Scientist: The target is the mercuric resistance operon regulatory protein from Nitrospirales, and the design is a 75-residue minibinder.

Target sequence: MKIGQVAEQAGVGIETIRFYERKGLLAKPLRTDGGYREYPKVAVAKIRFIKKAKDLGFSLSEIVDLLALETNPDATCADVKHRAIEKISAIQERVNDLQRMKRALGRLVASCNENGPIVNCPIIECFGTSHKKEDSQ

Starting binder sequence: SHEIAEIARGIDKIPDEELREIHQSLLKQIAGMPKAPREKYLKELRRLVDRSPGMTSEEITRELDKILELMSPYL

Backbone model:
């Protein structure tokens, strides 16, 4: 398949396919007698796999690891499951962090005097140190 | 816009057909982005395309790869 056909069927731009080759997610294609890149039919499926893994929050380096499991004769579904469990844990940590940030901002908003001067704004003071800003003296 | 049209015109002058196709696809990708990343990456692509008449295909490829690395969260 030519790169344009792969791009169309996989739903990505040609630049994305070129980038995936450079990052090692796709094998370098063979060249035809005409000098253009020729991709195997499995390249479309591999690109779709990469897209789905990205949508679930896997980094490109983690996706390289997942693809390596596919070619490892000693690999099992347990190996893939462990990667997914690690990703779930990382997502949960990010959810917890976002919830902490949301609660902190919520407390600052609840303390806001909309009509007060900006120098006394508790939201602005929070971005400083634990001490009041110099101009609050 | 005017900047996108100027970049497209410069891409058409790249002699290597494969590189031309990659840059055209990249421009389309960038044009579909939100305003802030679009302006950032259009600037980078414009800089490369403006210099490309004096560059070899290998040099253009290396500079393109740098732009793609910067865009990696979107690829």
């Amino acid at each position: 398949m030519k790169i344009g056909q792969v791009a169309e069927q996989a739903g990505v731009g040609i630049e994305t396919i070129r980038f995936y080759e450079r990052k090692g997610l796709l094998a370098k294609p063979l060249r035809t007698d005409g000098g253009y890149r020729e991709y195997p039919k499995v390249a479309v499926a591999k690109i779709r796999f990469i897209k789905k893994a990205k949508d679930l929050g896997f980094s490109l380096s983690e996706i390289v690891d997942l693809l390596a499991l596919e070619t490892n004769p000693d690999a099992t579904c347990a190996d893939v499951k462990h990667r997914a469990i690690e990703k779930i844990s990382a997502i949960q940590e990010r959810v917890n962090d976002l919830q902490r940030m949301k609660r902190a901002l919520g407390r600052l908003v609840a303390s806001c005097n909309e009509n007060g001067p900006i120098v006394n704004c508790p939201i602005i003071e929070c971005f400083g140190t634990s001490h009041k800003k110099e101009d609050s003296q | 816009s005017h900047e996108i049209a100027e970049i497209a015109r410069g891409i058409d002058k790249i002699p290597d057909e494969e590189l031309r196709e990659i840059h055209q696809s990249l421009l389309k990708q960038i044009a579909g982005m939100p305003k802030a990343p679009r302006e950032k990456y259009l600037k980078e692509l414009r800089r490369l395309v403006d210099r490309s008449p004096g560059m070899t295909s290998e040099e253009i490829t290396r500079e393109l790869d740098k732009i793609l690395e910067l865009m990696s969260p979107y690829l």

Where does the binder sit?

Colleague: On a mostly helical surface, where the target's Phe19 lies among charged residues: Glu15, Arg18, Arg22 and Lys23. The binder meets it mainly with helices 2 and 4. All the structures and binding outcomes we discuss come from computation, and none is a measurement.

Scientist: The first round is I22Q, in helix 2, where the binder's Ile22 rests against the target's Glu15 and Arg18. What happens?

Colleague: The result is a far better predicted binder and becomes the baseline, the design that new swaps are made on and compared with. Gln22 keeps that packing and adds a hydrogen bond to the target's Arg22. Helix 4 contacts also rearrange, with the binder's Thr61 reaching that same arginine. A polar amide probably suits these charged surroundings better than a hydrocarbon does.

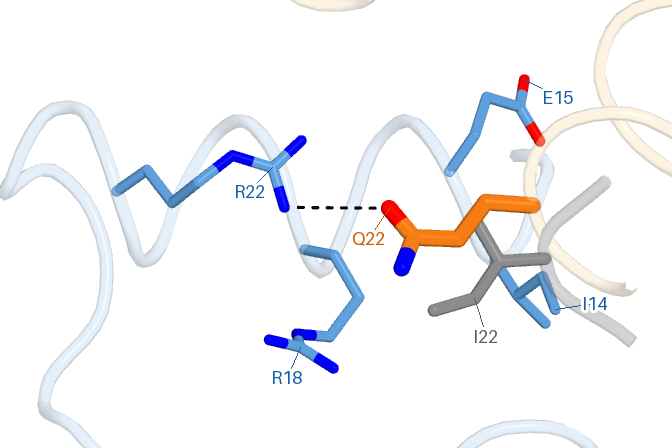
I22Q, with the old side chain in gray, the new one in orange, and the target's Ile14, Glu15, Arg18 and Arg22 in blue. These views use one predicted model apiece and draw its polar contacts as dashes; the discussion ignores those that don't recur across predictions.

Scientist: What about L68M? The binder's Leu68, in helix 4, touches the target's Phe19.

Colleague: That makes a poorer predicted binder, so leucine stays. Methionine still touches Phe19 and also reaches the target's Glu15, so the contacts don't explain the loss. Its more flexible chain may cost more to hold in place.

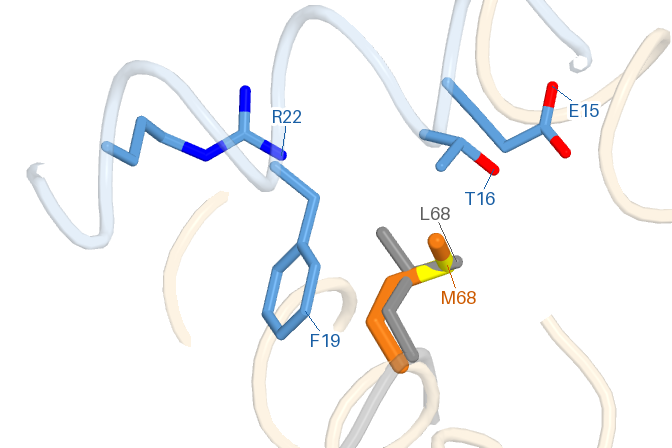
L68M beside the target's Glu15, Thr16, Phe19 and Arg22.

Scientist: Next come E18D and Q29H together, in helix 2. The binder's Glu18 forms salt bridges with the target's Arg18, Arg31 and Arg37, while Gln29 only grazes the target's Val12, Gly13 and Glu15.

Colleague: This is a better predicted binder, and both swaps join the baseline. The shorter Asp18 gives up the target's Arg31 but keeps the other bridges, and His29 hydrogen-bonds to the target's Glu15. That bond could be the benefit, but neither swap can be credited separately.

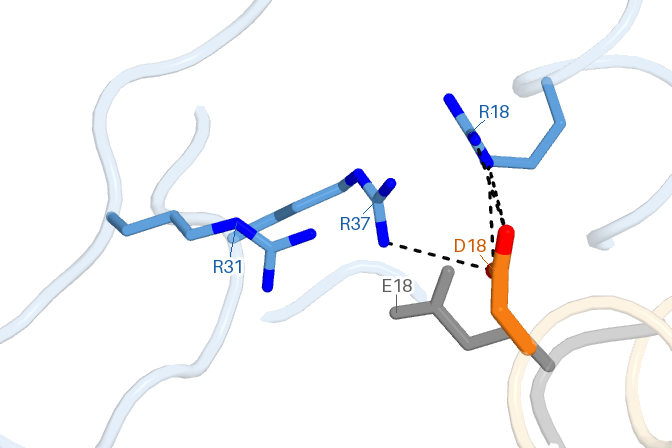
E18D with the target's Arg18, Arg31 and Arg37.

Scientist: And Q22L with P73W? The binder's Gln22 lies against the target's Glu15 and Arg18 and bonds to its Arg22. Pro73, in binder helix 4, just brushes the target's Lys54.

Colleague: The pair gives a poorer predicted binder and is dropped. Leu22 adds packing against the target's Ile14, and Trp73 makes a backbone hydrogen bond to Lys54. However, the bond to the target's Arg22 disappears, along with the salt bridges of the binder's Asp18. Those polar losses may outweigh the gains, though either swap could be responsible.

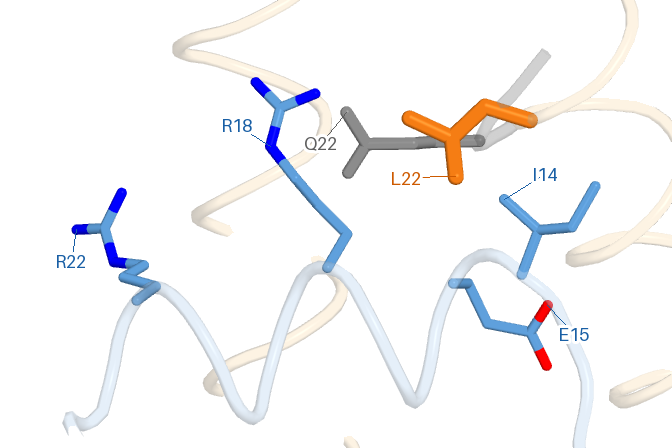
Q22L among the target's Ile14, Glu15, Arg18 and Arg22.

Scientist: How does E6R fare? The binder's Glu6, in helix 1, has no lasting contact with the target.

Colleague: Predicted binding is about the same, and the baseline keeps Glu6. Arginine doesn't engage the target either, which is presumably why reversing the charge matters so little.

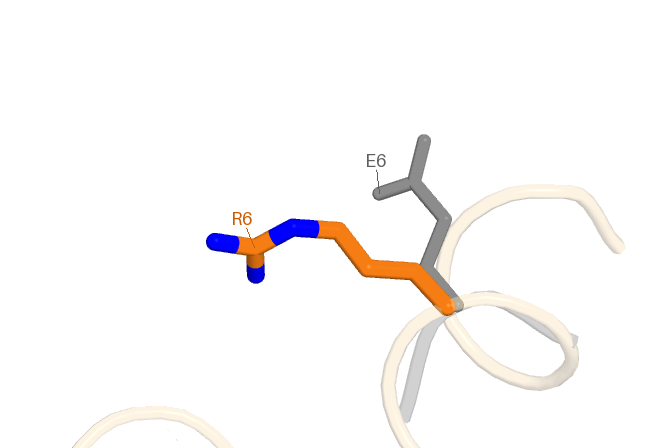
E6R, with no target residue near enough to be drawn.

Scientist: What does Q22Y do? It replaces the binder glutamine that contacts the target's Glu15, Arg18 and Arg22.

Colleague: It yields a far poorer predicted binder, so glutamine stays. Tyrosine still lies against Glu15 and Arg18, but makes no hydrogen bond to the target's Arg22. The binder shifts on the target, and its Asp18 loses its salt bridges. The ring is probably too bulky to put its hydroxyl where the amide sits.

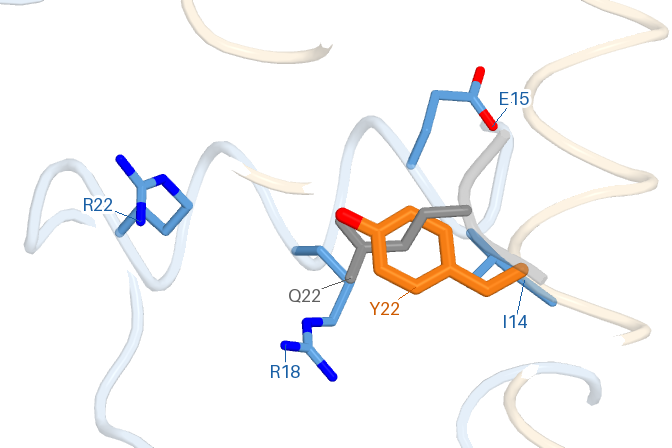
Q22Y with the target's Ile14, Glu15, Arg18 and Arg22.

Scientist: Then L26A, in helix 2, where the binder's Leu26 leans on the target's Glu15?

Colleague: It is a comparable predicted binder, and the baseline is unchanged. Alanine still touches Glu15, and the binder's Ser25 and Leu68 now pack against that glutamate too. They may make up for the smaller side chain.

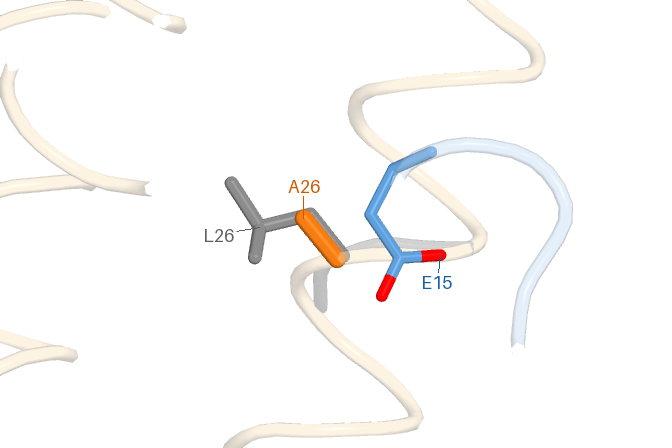
L26A next to the target's Glu15.

Scientist: In helix 4, the binder's Glu69 touches the target's Phe19 and forms a salt bridge with its Lys23. What comes of E69A?

Colleague: Neither a better nor a poorer predicted binder, so Glu69 remains. Alanine loses the bridge and hardly reaches Phe19. The bridge seems to add little, as often happens when water can solvate both charges instead.

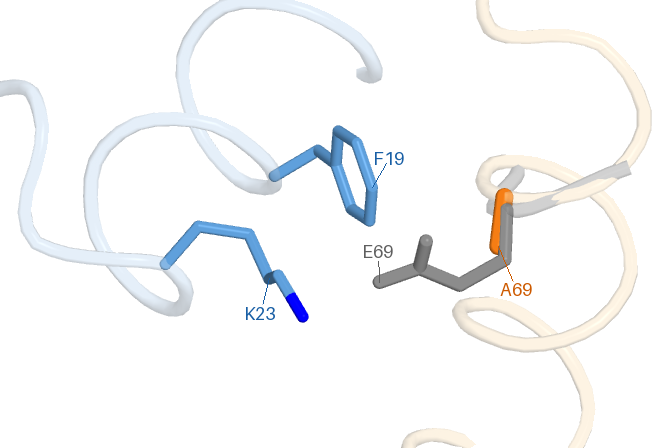
E69A near the target's Phe19 and Lys23.

Scientist: Further along helix 4 is S72W. The binder's Ser72 has a backbone hydrogen bond to the target's Lys54.

Colleague: Tryptophan makes a better predicted binder and enters the baseline. It nestles against the target's Phe19, Leu25, Lys54, Ser59, Leu60 and Ile63, while the binder's Pro73 takes over the backbone bond to Lys54. The likely gain comes from burying a large ring in a mostly hydrophobic pocket that serine cannot fill.

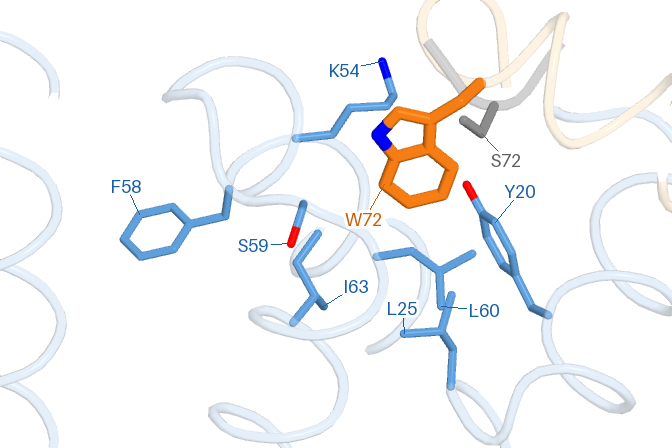
S72W with the target's Tyr20, Leu25, Lys54, Phe58, Ser59, Leu60 and Ile63.

Scientist: What about L26M with E69D? The binder's Leu26 touches the target's Glu15, and Glu69 lies against the target's Phe19 and Lys23, bridging to the lysine.

Colleague: The predicted binding holds about level, and neither swap is kept. Met26 still meets Glu15, and Asp69 retains the Phe19 contact and the bridge, losing only its packing against Lys23. Both positions appear tolerant, as their alanine swaps also suggest.

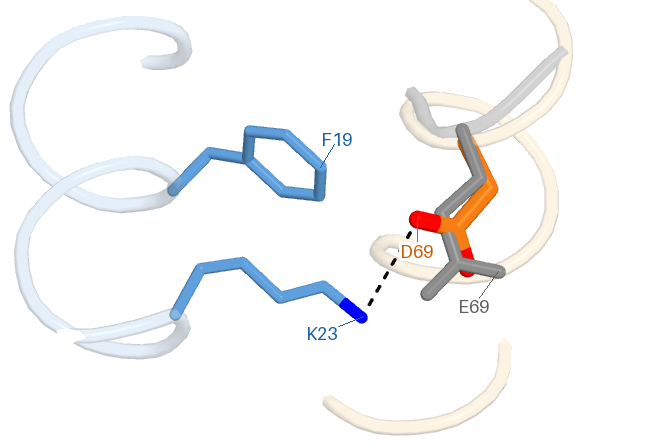
E69D beside the target's Phe19 and Lys23.

Scientist: The next round is Q22F, where the binder's Gln22 touches the target's Glu15 and Arg18 and hydrogen-bonds to its Arg22. How does it compare?

Colleague: It is a far poorer predicted binder, and the baseline stands. Phenylalanine touches the same target residues but cannot make that hydrogen bond, and the binder's Asp18 trades its salt bridge to the target's Arg18 for a backbone bond. Packing alone seems insufficient here.

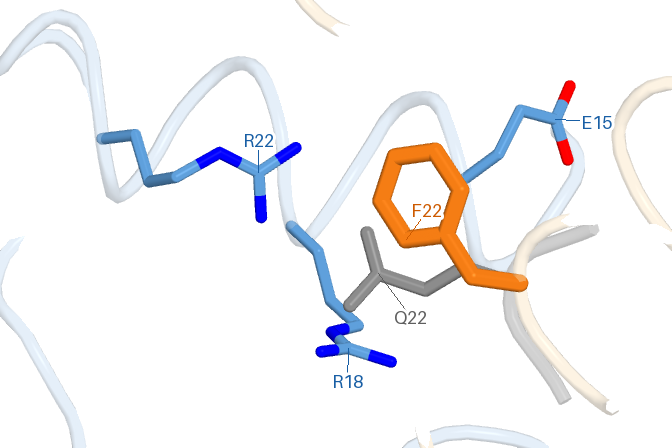
Q22F among the target's Glu15, Arg18 and Arg22.

Scientist: And D18E with W72S, which restores the starting residues there? The binder's Asp18 bridges to the target's Arg18 and Arg37, and Trp72 occupies the pocket beside the target's Phe19.

Colleague: Together they make a poorer predicted binder, so Asp18 and Trp72 stay. Glu18 regains the target's Arg31, and Ser72 its backbone bond to the target's Lys54, but the pocket is vacated. Given what S72W does alone, losing the ring is the likely cause. The share due to D18E is unknown.

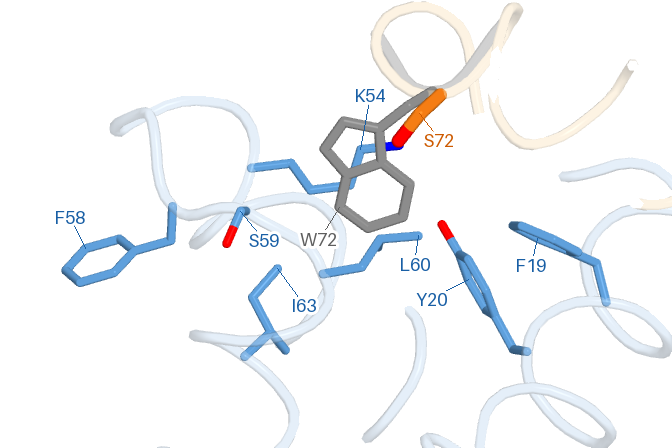
W72S with the target's Phe19, Tyr20, Lys54, Phe58, Ser59, Leu60 and Ile63.

Scientist: What happens with Q22R, at the binder glutamine that meets the target's Glu15, Arg18 and Arg22?

Colleague: The design becomes a far poorer predicted binder, and the swap is discarded. The new arginine presses against the target's Arg18, bringing positive charges together, and has no bond to the target's Arg22. The binder's Asp18 also loses its bridge to the target's Arg37. Charge repulsion is a plausible explanation, so polarity alone doesn't seem to be enough.

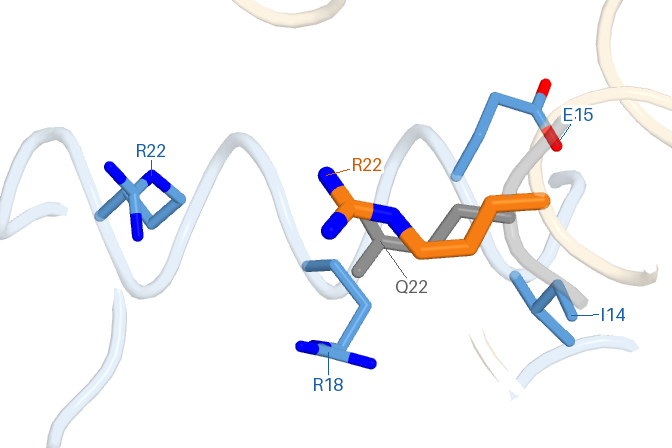
Q22R near the target's Ile14, Glu15, Arg18 and Arg22.

Scientist: Now H29K with D65Y. The binder's His29 hydrogen-bonds to the target's Glu15. Asp65, in binder helix 4, touches the target's Phe19 and Arg22 and forms a salt bridge with that arginine.

Colleague: That is a poorer predicted binder, and neither swap is carried forward. Lys29 only skims the target's Glu15 and Thr16. Tyr65 keeps the packing without the bridge, and the binder's Gln22 loses its bond to the target's Arg22 as well. Depriving that arginine of polar partners may matter, but so may losing the histidine's bond.

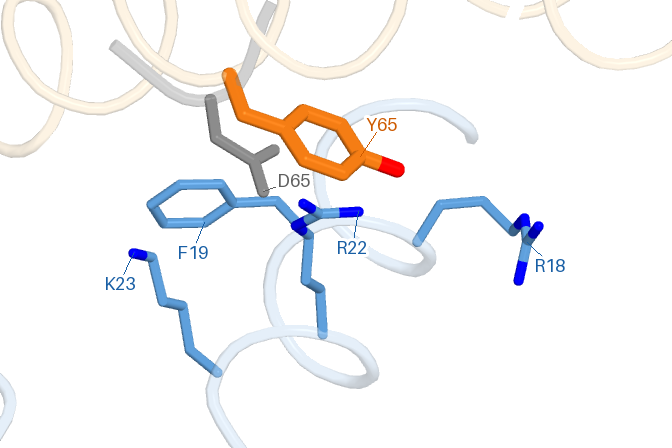
D65Y with the target's Arg18, Phe19, Arg22 and Lys23.

Scientist: How about E69D alone? The binder's Glu69 packs against the target's Phe19 and Lys23 and pairs with the lysine's charge.

Colleague: It is about as good a predicted binder as the baseline, which keeps glutamate. Aspartate preserves the bridge and the Phe19 contact. Since alanine is tolerated too, neither length nor negative charge looks important here.

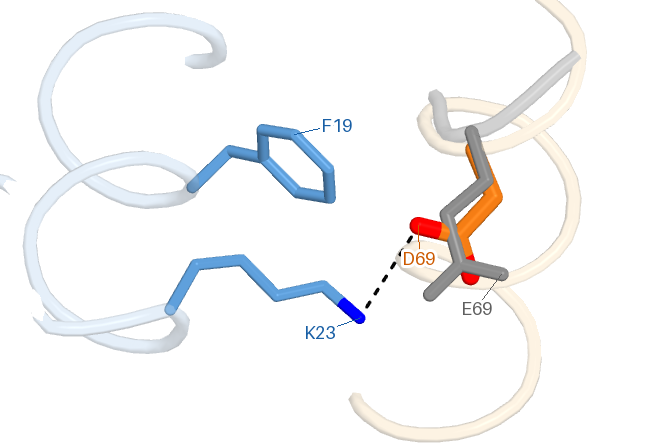
E69D next to the target's Phe19 and Lys23.

Scientist: And Q22E? The binder's Gln22 still rests on the target's Glu15 and Arg18, with its hydrogen bond to the target's Arg22.

Colleague: Predicted binding is essentially unchanged, so glutamine stays. Glutamate keeps the packing and forms salt bridges with both arginines, while the binder's Asp18 switches from the target's Arg18 to its Arg31. Glutamine and glutamate offer an accepting oxygen at the same reach, which probably matters more than a full negative charge.

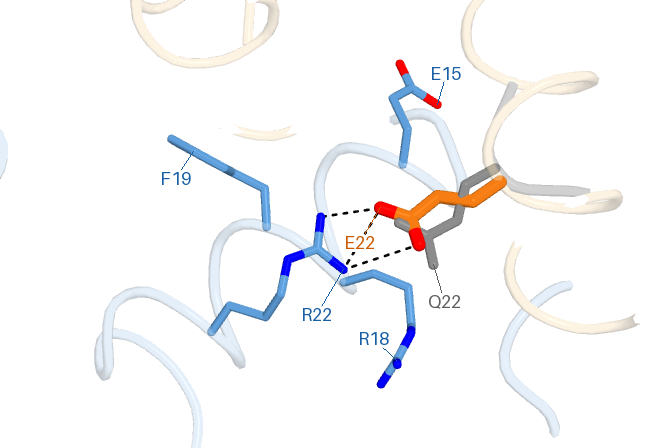
Q22E among the target's Glu15, Arg18, Phe19 and Arg22.

Scientist: Which design comes out best overall?

Colleague: The one carrying E18D, I22Q, Q29H and S72W. It is a far better predicted binder than the start, and its interface is modelled with confidence.

Final binder sequence: SHEIAEIARGIDKIPDEDLREQHQSLLKHIAGMPKAPREKYLKELRRLVDRSPGMTSEEITRELDKILELMWPYL

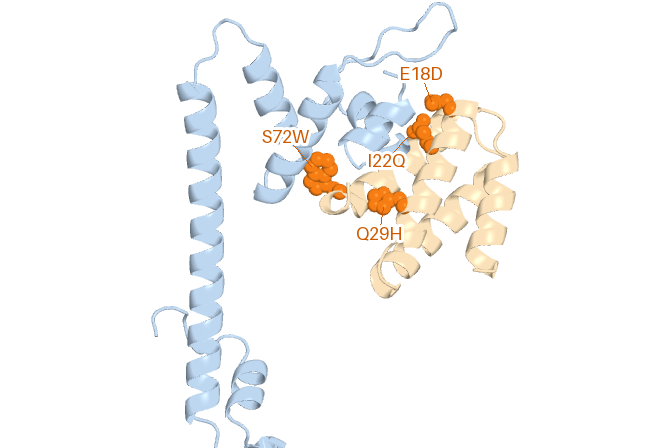
The final complex, with the target in pale blue, the binder in pale orange, and side chains that differ from the start as orange spheres.

Scientist: So what does this target want from a binder?

Colleague: The predictions favor polar partners for its arginines and a large ring for its hydrophobic pocket. At binder position 22, that means glutamine or glutamate reaching the target's Arg22. At position 72, it means tryptophan beside the target's Phe19, Leu60 and Ile63. Leucine is preferred to methionine at 68.

They also favor keeping an acid at binder position 18 for the target's Arg18 and Arg37, histidine at 29 for its Glu15, and aspartate at 65 for its Arg22, although that evidence comes from paired swaps. Binder positions 6, 26 and 69 tolerate the swaps tried.

The clearest things to avoid are hydrophobic, aromatic or positive side chains at binder position 22, and more generally any added packing that costs the target's Arg22 its polar partners.